Editing a nanobody against a DUF483 domain-containing protein

The target is a DUF483 domain-containing protein from the Methanomada group.

Target sequence: MNAVESMEEIFKRIIVARNGKSNLNFIGVHIENMDDEIYNYILSRLIRQIDIVKKYNPKVRPAIDPMVSSELGVYSGLDFPEEYGALMGYPKCCIESFKSARFGIDNEHLKEAEEIKKEIKNDILENNKDVKEKVAIIMPSGFIPCSLKCKKAWERNLISIVSYKEYSLIQDLEAELFKELPHFHGAYNEYYEKILLL

Starting nanobody, numbered sequentially along the chain: QVQLVESGGGLVQPGGSLRLSCVDSRSSSSMVLYNWYRQAPGKERELVAALLRDYVIYYADSVKGRFTISRDNAKNTVYLQMRDLKPEDTAVYYCNLNDLERGKSSPWGQGTQVTVSS

Predicted starting complex, target first:
């Protein structure tokens, strides 16, 4: 599922929840009972975000709009990690890891990143590959995987390694999102977690 | 104020077909989510199909493969093509929209009755 399709599925899940058809007992009830004006507002922001993402077609989808996440009542996913993770399309293993108080990129993730850096450096030296082909690990901001090597997260395109060109495209996407969809959660233009590999 | 008018209902035998129409008498933007709902006697209104622009967002499991939502932009009309109708499809059918630019939903119309009976 590409970045645009992933976000469209989230859009669909919100509509399903609004109409009482979801398996989301807490977040689903919140969406079902949400004021109509607020509901239409989050749909508006999310579809506008999707339209911008379509222009860039990134390898990994950005974090969902902060105003949308805030109105869902699960800004960090701390209150209802199972339901928030299901809504966002996160693997069960990553949700379970988050539930065990892994609320951010930690030393285990950084150790995995160093292993990946070493493998890439060896591959470049041995196979004469372009250093600009693997410059960063990219994830949606706020997604905390059980491991940077999680097979399910990679299969779902929630983690990827990007080239210099792809990294630059992601920075341009973030800048457009910040400009066109401003929010009050600080001066953030970061929709991605970025771990540099060089 | 958005004014939507449903039409095309009627009495039909099981296995029959009907096409419902929903005319948006006011100009609408490309930022509109079109919905068909139905309400059977004694039941809550349920979402049947949803269309964003020319992309189908949703079909209820009970109608997948039998119903098709579509839009004719030139006529400002949203359709629900219903095929292989069953007695369980008997309901009043309503269209509405979410105007995502304005953040508002259209009011409910009178609906159009669909009756599937032998």
């Amino acid at each position: 599922m590409n970045a645009v399709e992933s976000m469209e599925e989230i859009f669909k899940r919100i509509i399903v929840a609004r109409n009482g058809k979801s398996n989301l007992n807490f977040i689903g009830v919140h969406i079902e009972n949400m004021d109509d004006e607020i509901y239409n507002y989050i749909l508006s922001r999310l579809i506008r975000q999707i339209d911008i993402v379509k222009k860039y077609n990134p390898k990994v989808r950005p974090a969902i709009d902060p105003m949308v996440s805030s109105e869902l009542g699960v800004y960090s996913g701390l209150d209802f990690p199972e339901e928030y993770g299901a809504l966002m399309g996160y693997p069960k293993c990553c949700i379970e890891s988050f539930k065990s108080a892994r609320f951010g990129i930690d030393n285990e993730h950084l150790k995995e990143a160093e292993e990946i850096k070493k493998e890439i450096k060896n591959d470049i030296l041995e196979n004469n590959k372009d250093v600009k082909e693997k410059v960063a690990i990219i994830m949606p901001s706020g997604f905390i995987p059980c491991s940077l090597k999680c097979k399910k997260a990679w299969e779902r395109n929630l983690i990827s390694i990007v080239s210099y060109k792809e990294y630059s495209l992601i920075q341009d996407l973030e800048a457009e999102l910040f400009k066109e969809l401003p929010h009050f959660h600080g001066a953030y233009n970061e929709y991605y977690e970025k771990i540099l590999l060089l | 104020q958005v004014q939507l008018v449903e039409s095309g209902g009627g009495l039909v035998q099981p296995g029959g077909s009907l096409r419902l129409s929903c005319v948006d008498s006011r100009s609408s933007s490309s930022m509109v989510l079109y919905n068909w709902y139905r309400q059977a006697p004694g039941k809550e209104r349920e979402l049947v199909a949803a269309l964003l622009r020319d992309y189908v967002i949703y079909y209820a499991d009970s109608v997948k493969g039998r119903f098709t939502i579509s839009r004719d932009n030139a006529k400002n009309t949203v359709y629900l093509q219903m095929r292989d109708l069953k007695p369980e499809d008997t309901a009043v059918y309503y269209c509405n929209l979410n105007d995502l630019e304005r953040g508002k939903s259209s009011p409910w119309g009178q609906g159009t009755q669909v009756t599937v009976s032998s």

All structures and binding outcomes here are computer predictions, not laboratory measurements.

1. Does R53->N + Y58->H + N98->S bring a predicted gain, loss or no change? A large loss, so the starting design remains the incumbent. In its CDR2, R53 forms a salt bridge with target D51 and Y58 rests against target V16, while in CDR3, N98 hydrogen-bonds to target N40. Asparagine lacks the charge for that bridge, and serine has a shorter reach. The variant cannot be placed reliably on the target, however, and any of the edits could be responsible.

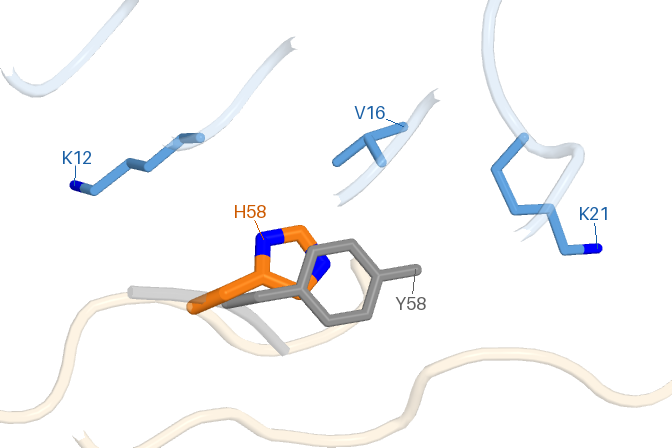
Y58->H is shown with target K12, V16 and K21, with the old side chain gray, the new one orange and target residues blue. These views use one predicted model apiece and draw its polar contacts as dashes; the discussion ignores those that don't recur across predictions.

2. Is predicted binding lower or higher after L100->R? Much lower. The incumbent's L100, in CDR3, lies against L43 and S44 on a target helix and makes a backbone hydrogen bond to S44. This edit alone leaves the model unsure how the nanobody docks, which suggests that a long, charged side chain fits this partly hydrophobic spot poorly.

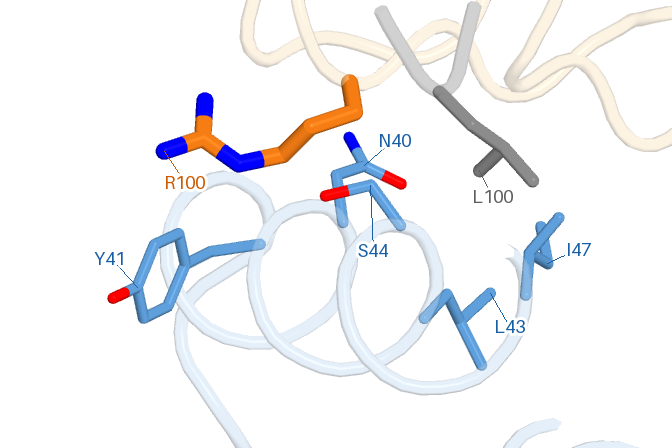
L100->R is shown with target N40, Y41, L43, S44 and I47.

3. Would dropping L33->V + N98->T + L100->N from the panel mean missing a better binder? No, predicted binding falls sharply. The incumbent's L33, in CDR1, touches target I15, and valine shortens that hydrophobic side chain. The other edits alter the partner of target N40 and put a polar amide where leucine meets target L43. No dependable complex emerges to tell these effects apart.

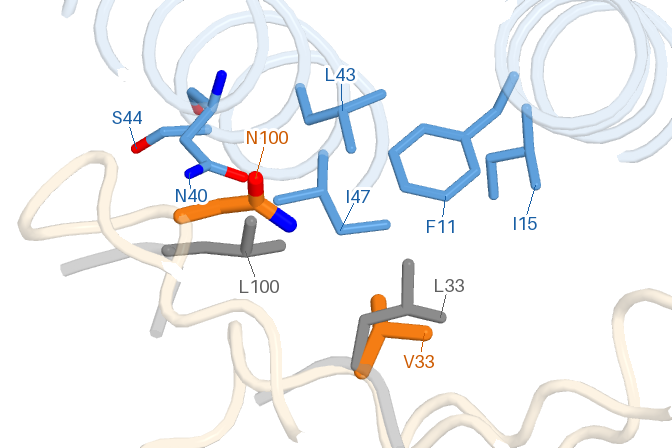
L100->N + L33->V is overlaid on the earlier design's pose, with target F11, I15, N40, L43, S44 and I47.

4. Gain, loss or no change from L33->G + Y55->N + K104->L? A large predicted loss. In the incumbent, Y55 in CDR2 only grazes target E8, and K104 in CDR3 only grazes target N40. Glycine removes the side chain that meets target I15, making it a natural suspect, but the edits come together and the variant's placement is uncertain.

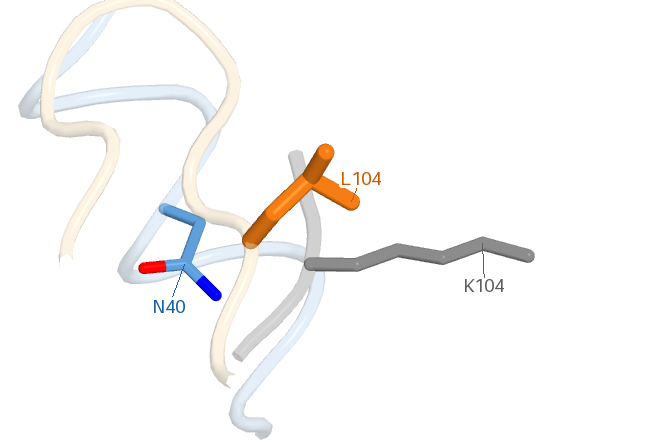
K104->L is overlaid on the earlier design's pose, with target N40.

5. Does L33->F + N98->M + L100->F lower or raise predicted binding? It lowers it greatly, leaving no trustworthy docking. Aromatic rings replace the leucines beside target I15 and L43, and methionine gives up the amide that bonds to target N40. Crowding or the missing hydrogen bond could each explain why a more hydrophobic surface does not help.

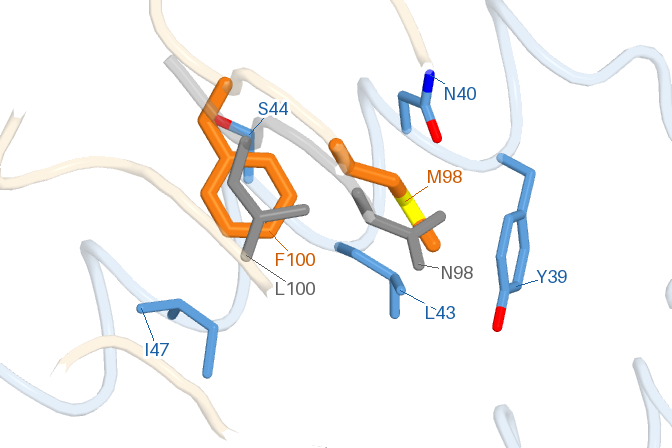
L100->F + N98->M is shown with target Y39, N40, L43, S44 and I47.

6. Would skipping L33->I + L52->R + G103->D mean missing a better binder? Yes, it is predicted to bind better and becomes the incumbent. Binder position 33 trades target I15 for F11, another hydrophobic partner. In CDR2, R52 keeps the leucine's contact with target I47 and adds a salt bridge to D51. It also lies near the like charge of target K54, which binder R53 no longer approaches. In CDR3, D103 trades glycine's backbone hydrogen bond to target N40 for contact with N40 and Y41. The credit cannot be divided among the edits.

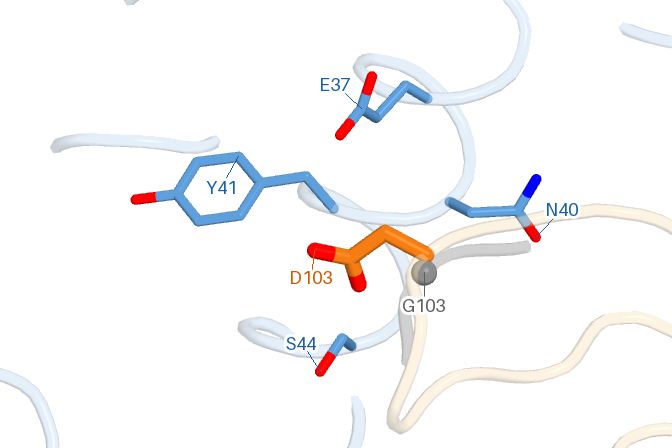
G103->D is shown with target E37, N40, Y41 and S44.

7. What is predicted for Y58->G + L100->T + S105->A: gain, loss or no change? A large loss, with no clear binding position. Glycine removes the ring that now covers target K12 and V16, and threonine shrinks a side chain touching target N40, L43, S44 and I47. Alanine deletes the hydroxyl of S105, a CDR3 residue that hydrogen-bonds to target D36 and N40. This round cannot say which matters most.

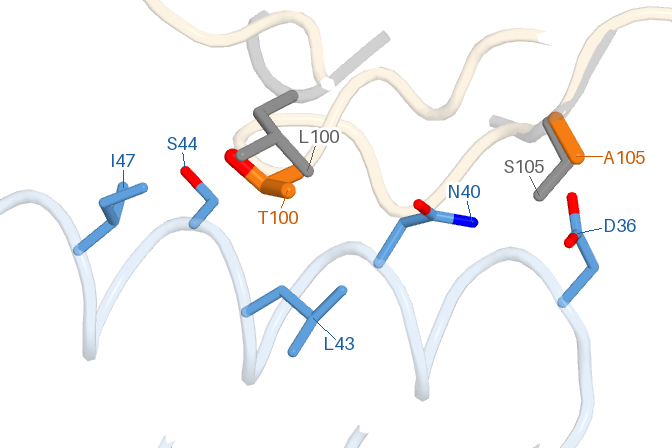
L100->T + S105->A is overlaid on the earlier design's pose, with target D36, N40, L43, S44 and I47.

8. Is modelled binding lower or higher with I33->M + N98->D + K104->R? Far lower. The incumbent's I33 sits against target F11, N98 bonds to target N40, and K104 just brushes target D36 and N40. The swaps look mild, but methionine is more flexible than isoleucine, and aspartate adds a charge while losing the amide's hydrogen-bond donor. The complex is too uncertain to reveal the cause.

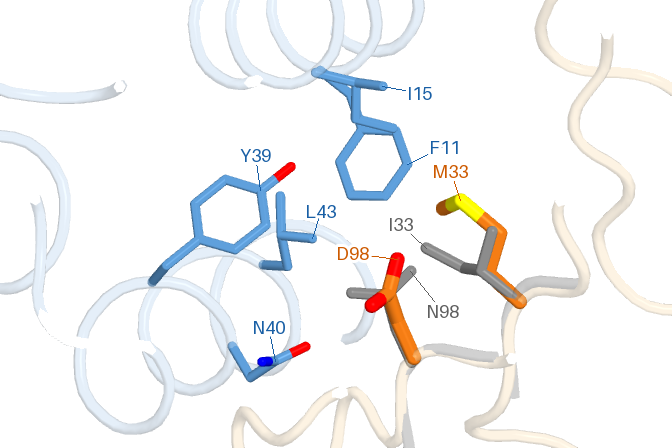
N98->D + I33->M is overlaid on the earlier design's pose, with target F11, I15, Y39, N40 and L43.

9. Would leaving out M31->L cost us a better binder? No, predicted binding declines. In CDR1, M31 reaches both I47 and R48 of the target, whereas leucine touches only R48. Both side chains are hydrophobic, so the difference is probably shape, with the longer, unbranched methionine better able to lie along this helix.

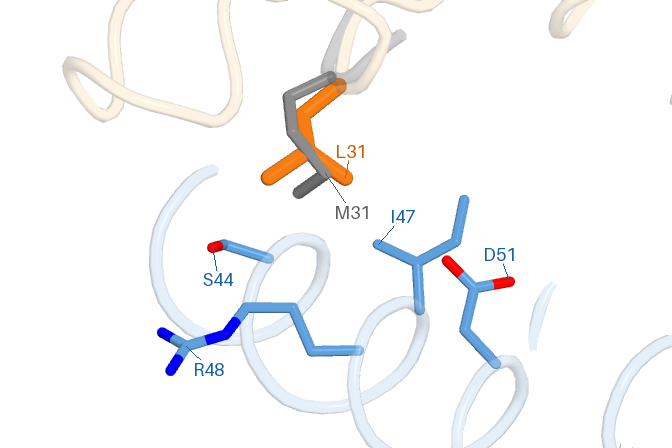
M31->L is shown with target S44, I47, R48 and D51.

10. Gain, loss or no change from N98->V + S105->H? The model gives a large loss and cannot settle on a complex. Both CDR3 positions hydrogen-bond to target N40 in the incumbent, and S105 also bonds to target D36. Valine has no polar side-chain group and histidine is much bulkier than serine, so either may disrupt this network.

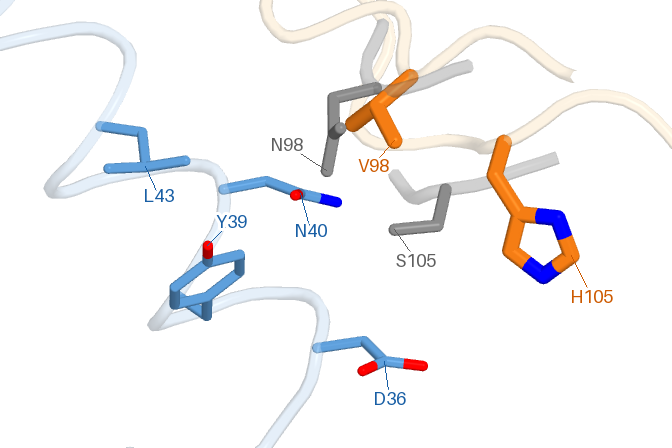
S105->H + N98->V is shown with target D36, Y39, N40 and L43.

11. Does predicted binding go down or up after I57->E + N98->I + D103->H? Far down, with no credible docked structure. The incumbent's I57, in CDR2, nestles against target F11, K12 and I15, a largely hydrophobic patch where glutamate's charge could be costly. Isoleucine removes the amide that bonds to target N40, and histidine replaces the acid beside target N40 and Y41. The outcome belongs to the combination.

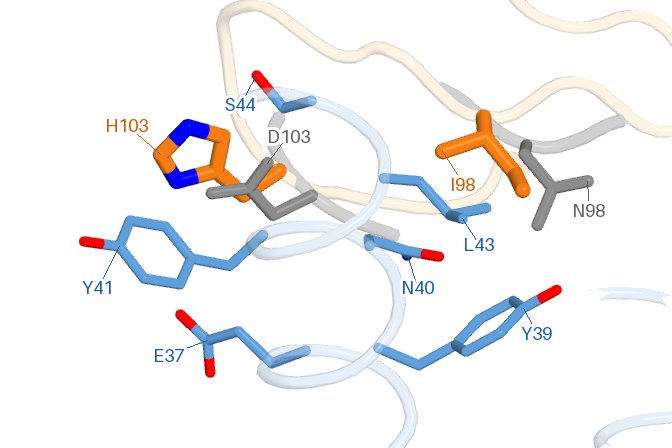
D103->H + N98->I is shown with target E37, Y39, N40, Y41, L43 and S44.

12. Would passing over D103->H on its own mean missing a better binder? Yes, predicted binding improves, and this becomes the incumbent. Histidine keeps the contacts with target N40 and Y41 and also reaches target E37. Its ring plausibly covers more surface, and it removes a negative charge near that glutamate. The previous round's loss therefore probably traces to I57->E, N98->I or both.

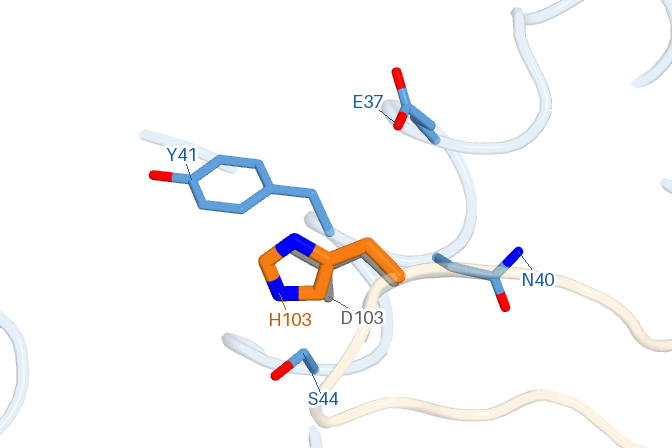
D103->H is shown with target E37, N40, Y41 and S44.

13. Is S105->Y a predicted gain, a loss or neither? A loss. Tyrosine lies against target D36 and Y39, but serine's hydrogen bonds to D36 and N40 disappear, including the backbone one. Farther away, the binder's framework Y37 loses its hydrogen bond and contact with target N19, and binder I57 leaves target K12. The large ring seems to shift the nanobody's seating.

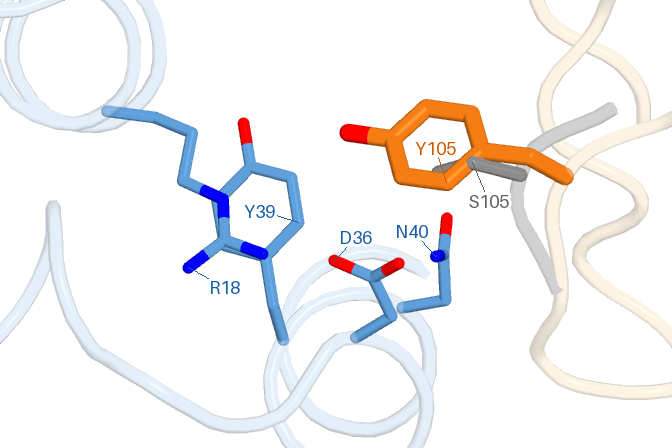
S105->Y is shown with target R18, D36, Y39 and N40.

14. Is binding predicted to be lower or higher after Y55->D + N98->Q + S105->T? Lower. Q98 and T105 preserve the hydrogen bonds to target N40 and D36. The incumbent's Y55, however, now touches and hydrogen-bonds to target E8, whereas aspartate loses that partner and only skims target K54. Binder I57 also loses target K12. The contacts point toward Y55->D, since an acid is a poor partner for glutamate, but that edit is not isolated.

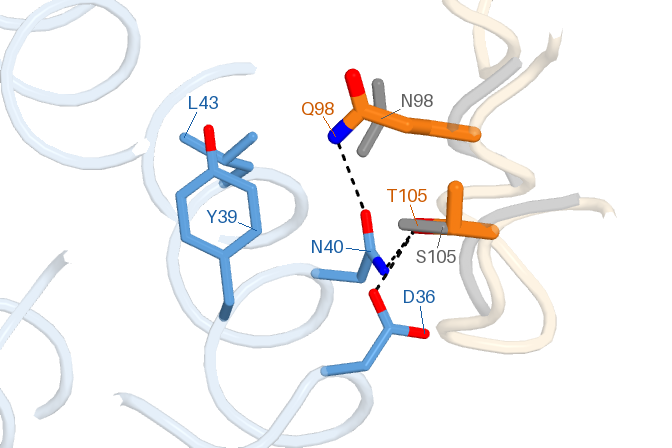
S105->T + N98->Q is shown with target D36, Y39, N40 and L43.

15. Would dropping R52->L + L100->T mean missing a better binder? Yes, it is predicted to bind better and takes over as the incumbent. The restored L52 touches target F11 and I47, giving up arginine's salt bridge to D51 but also its closeness to the positive K54. T100 keeps target L43 and S44 while losing N40, I47 and the backbone bond to S44. Better hydrophobic fit at binder position 52 may contribute, but the contacts do not fully explain the gain, and neither edit appears alone. Since T100 is tolerated here, round 7 may owe its loss to its other edits.

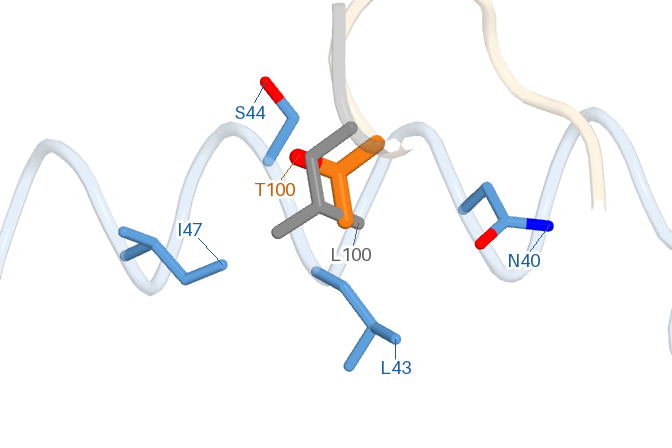
L100->T is shown with target N40, L43, S44 and I47.

This last incumbent is the best design overall, with a confidently modelled interface and far better predicted binding than the start. Its net edits are L33->I + L100->T + G103->H.

Final sequence: QVQLVESGGGLVQPGGSLRLSCVDSRSSSSMVIYNWYRQAPGKERELVAALLRDYVIYYADSVKGRFTISRDNAKNTVYLQMRDLKPEDTAVYYCNLNDTERHKSSPWGQGTQVTVSS

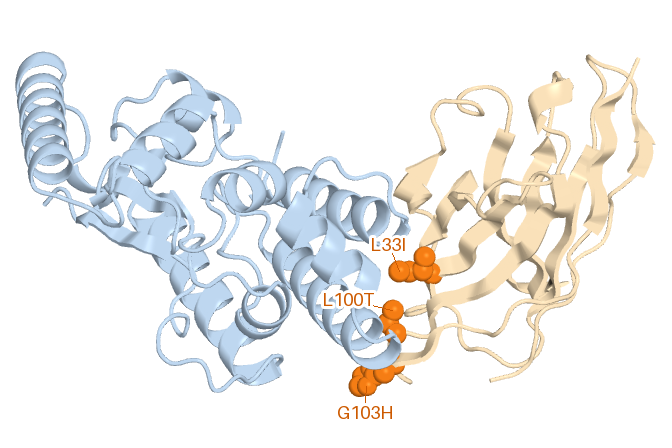
The whole final complex is shown with the target pale blue, the binder pale orange and side chains that differ from the start as orange spheres.

On this mostly helical site, the predictions favor nonpolar side chains over target F11, I15 and I47, supplied by binder I33, L52 and I57. At binder position 31 they prefer methionine to leucine, reaching target S44, I47 and R48. Around this core, binder Y55 meets target E8, Y58 covers V16, and R53 pairs with D51 despite the nearby K54. The framework joins in, with binder Y37 and L47 against target N19.

In CDR3, the predictions favor compact hydrogen-bonding side chains toward target D36 and N40, namely binder N98 and S105. Every variant that changes N98 fares worse, though always alongside other edits. Leucine or threonine at binder position 100 suits target L43 and S44, and histidine is preferred to aspartate at 103, beside target E37, N40 and Y41.

The clearest things to avoid, each a predicted loss on its own, are arginine at binder position 100, tyrosine at 105 and leucine at 31. Combined edits also argue, less firmly, against acids at 55 and 57 and against stripping the side chains from 33 and 58.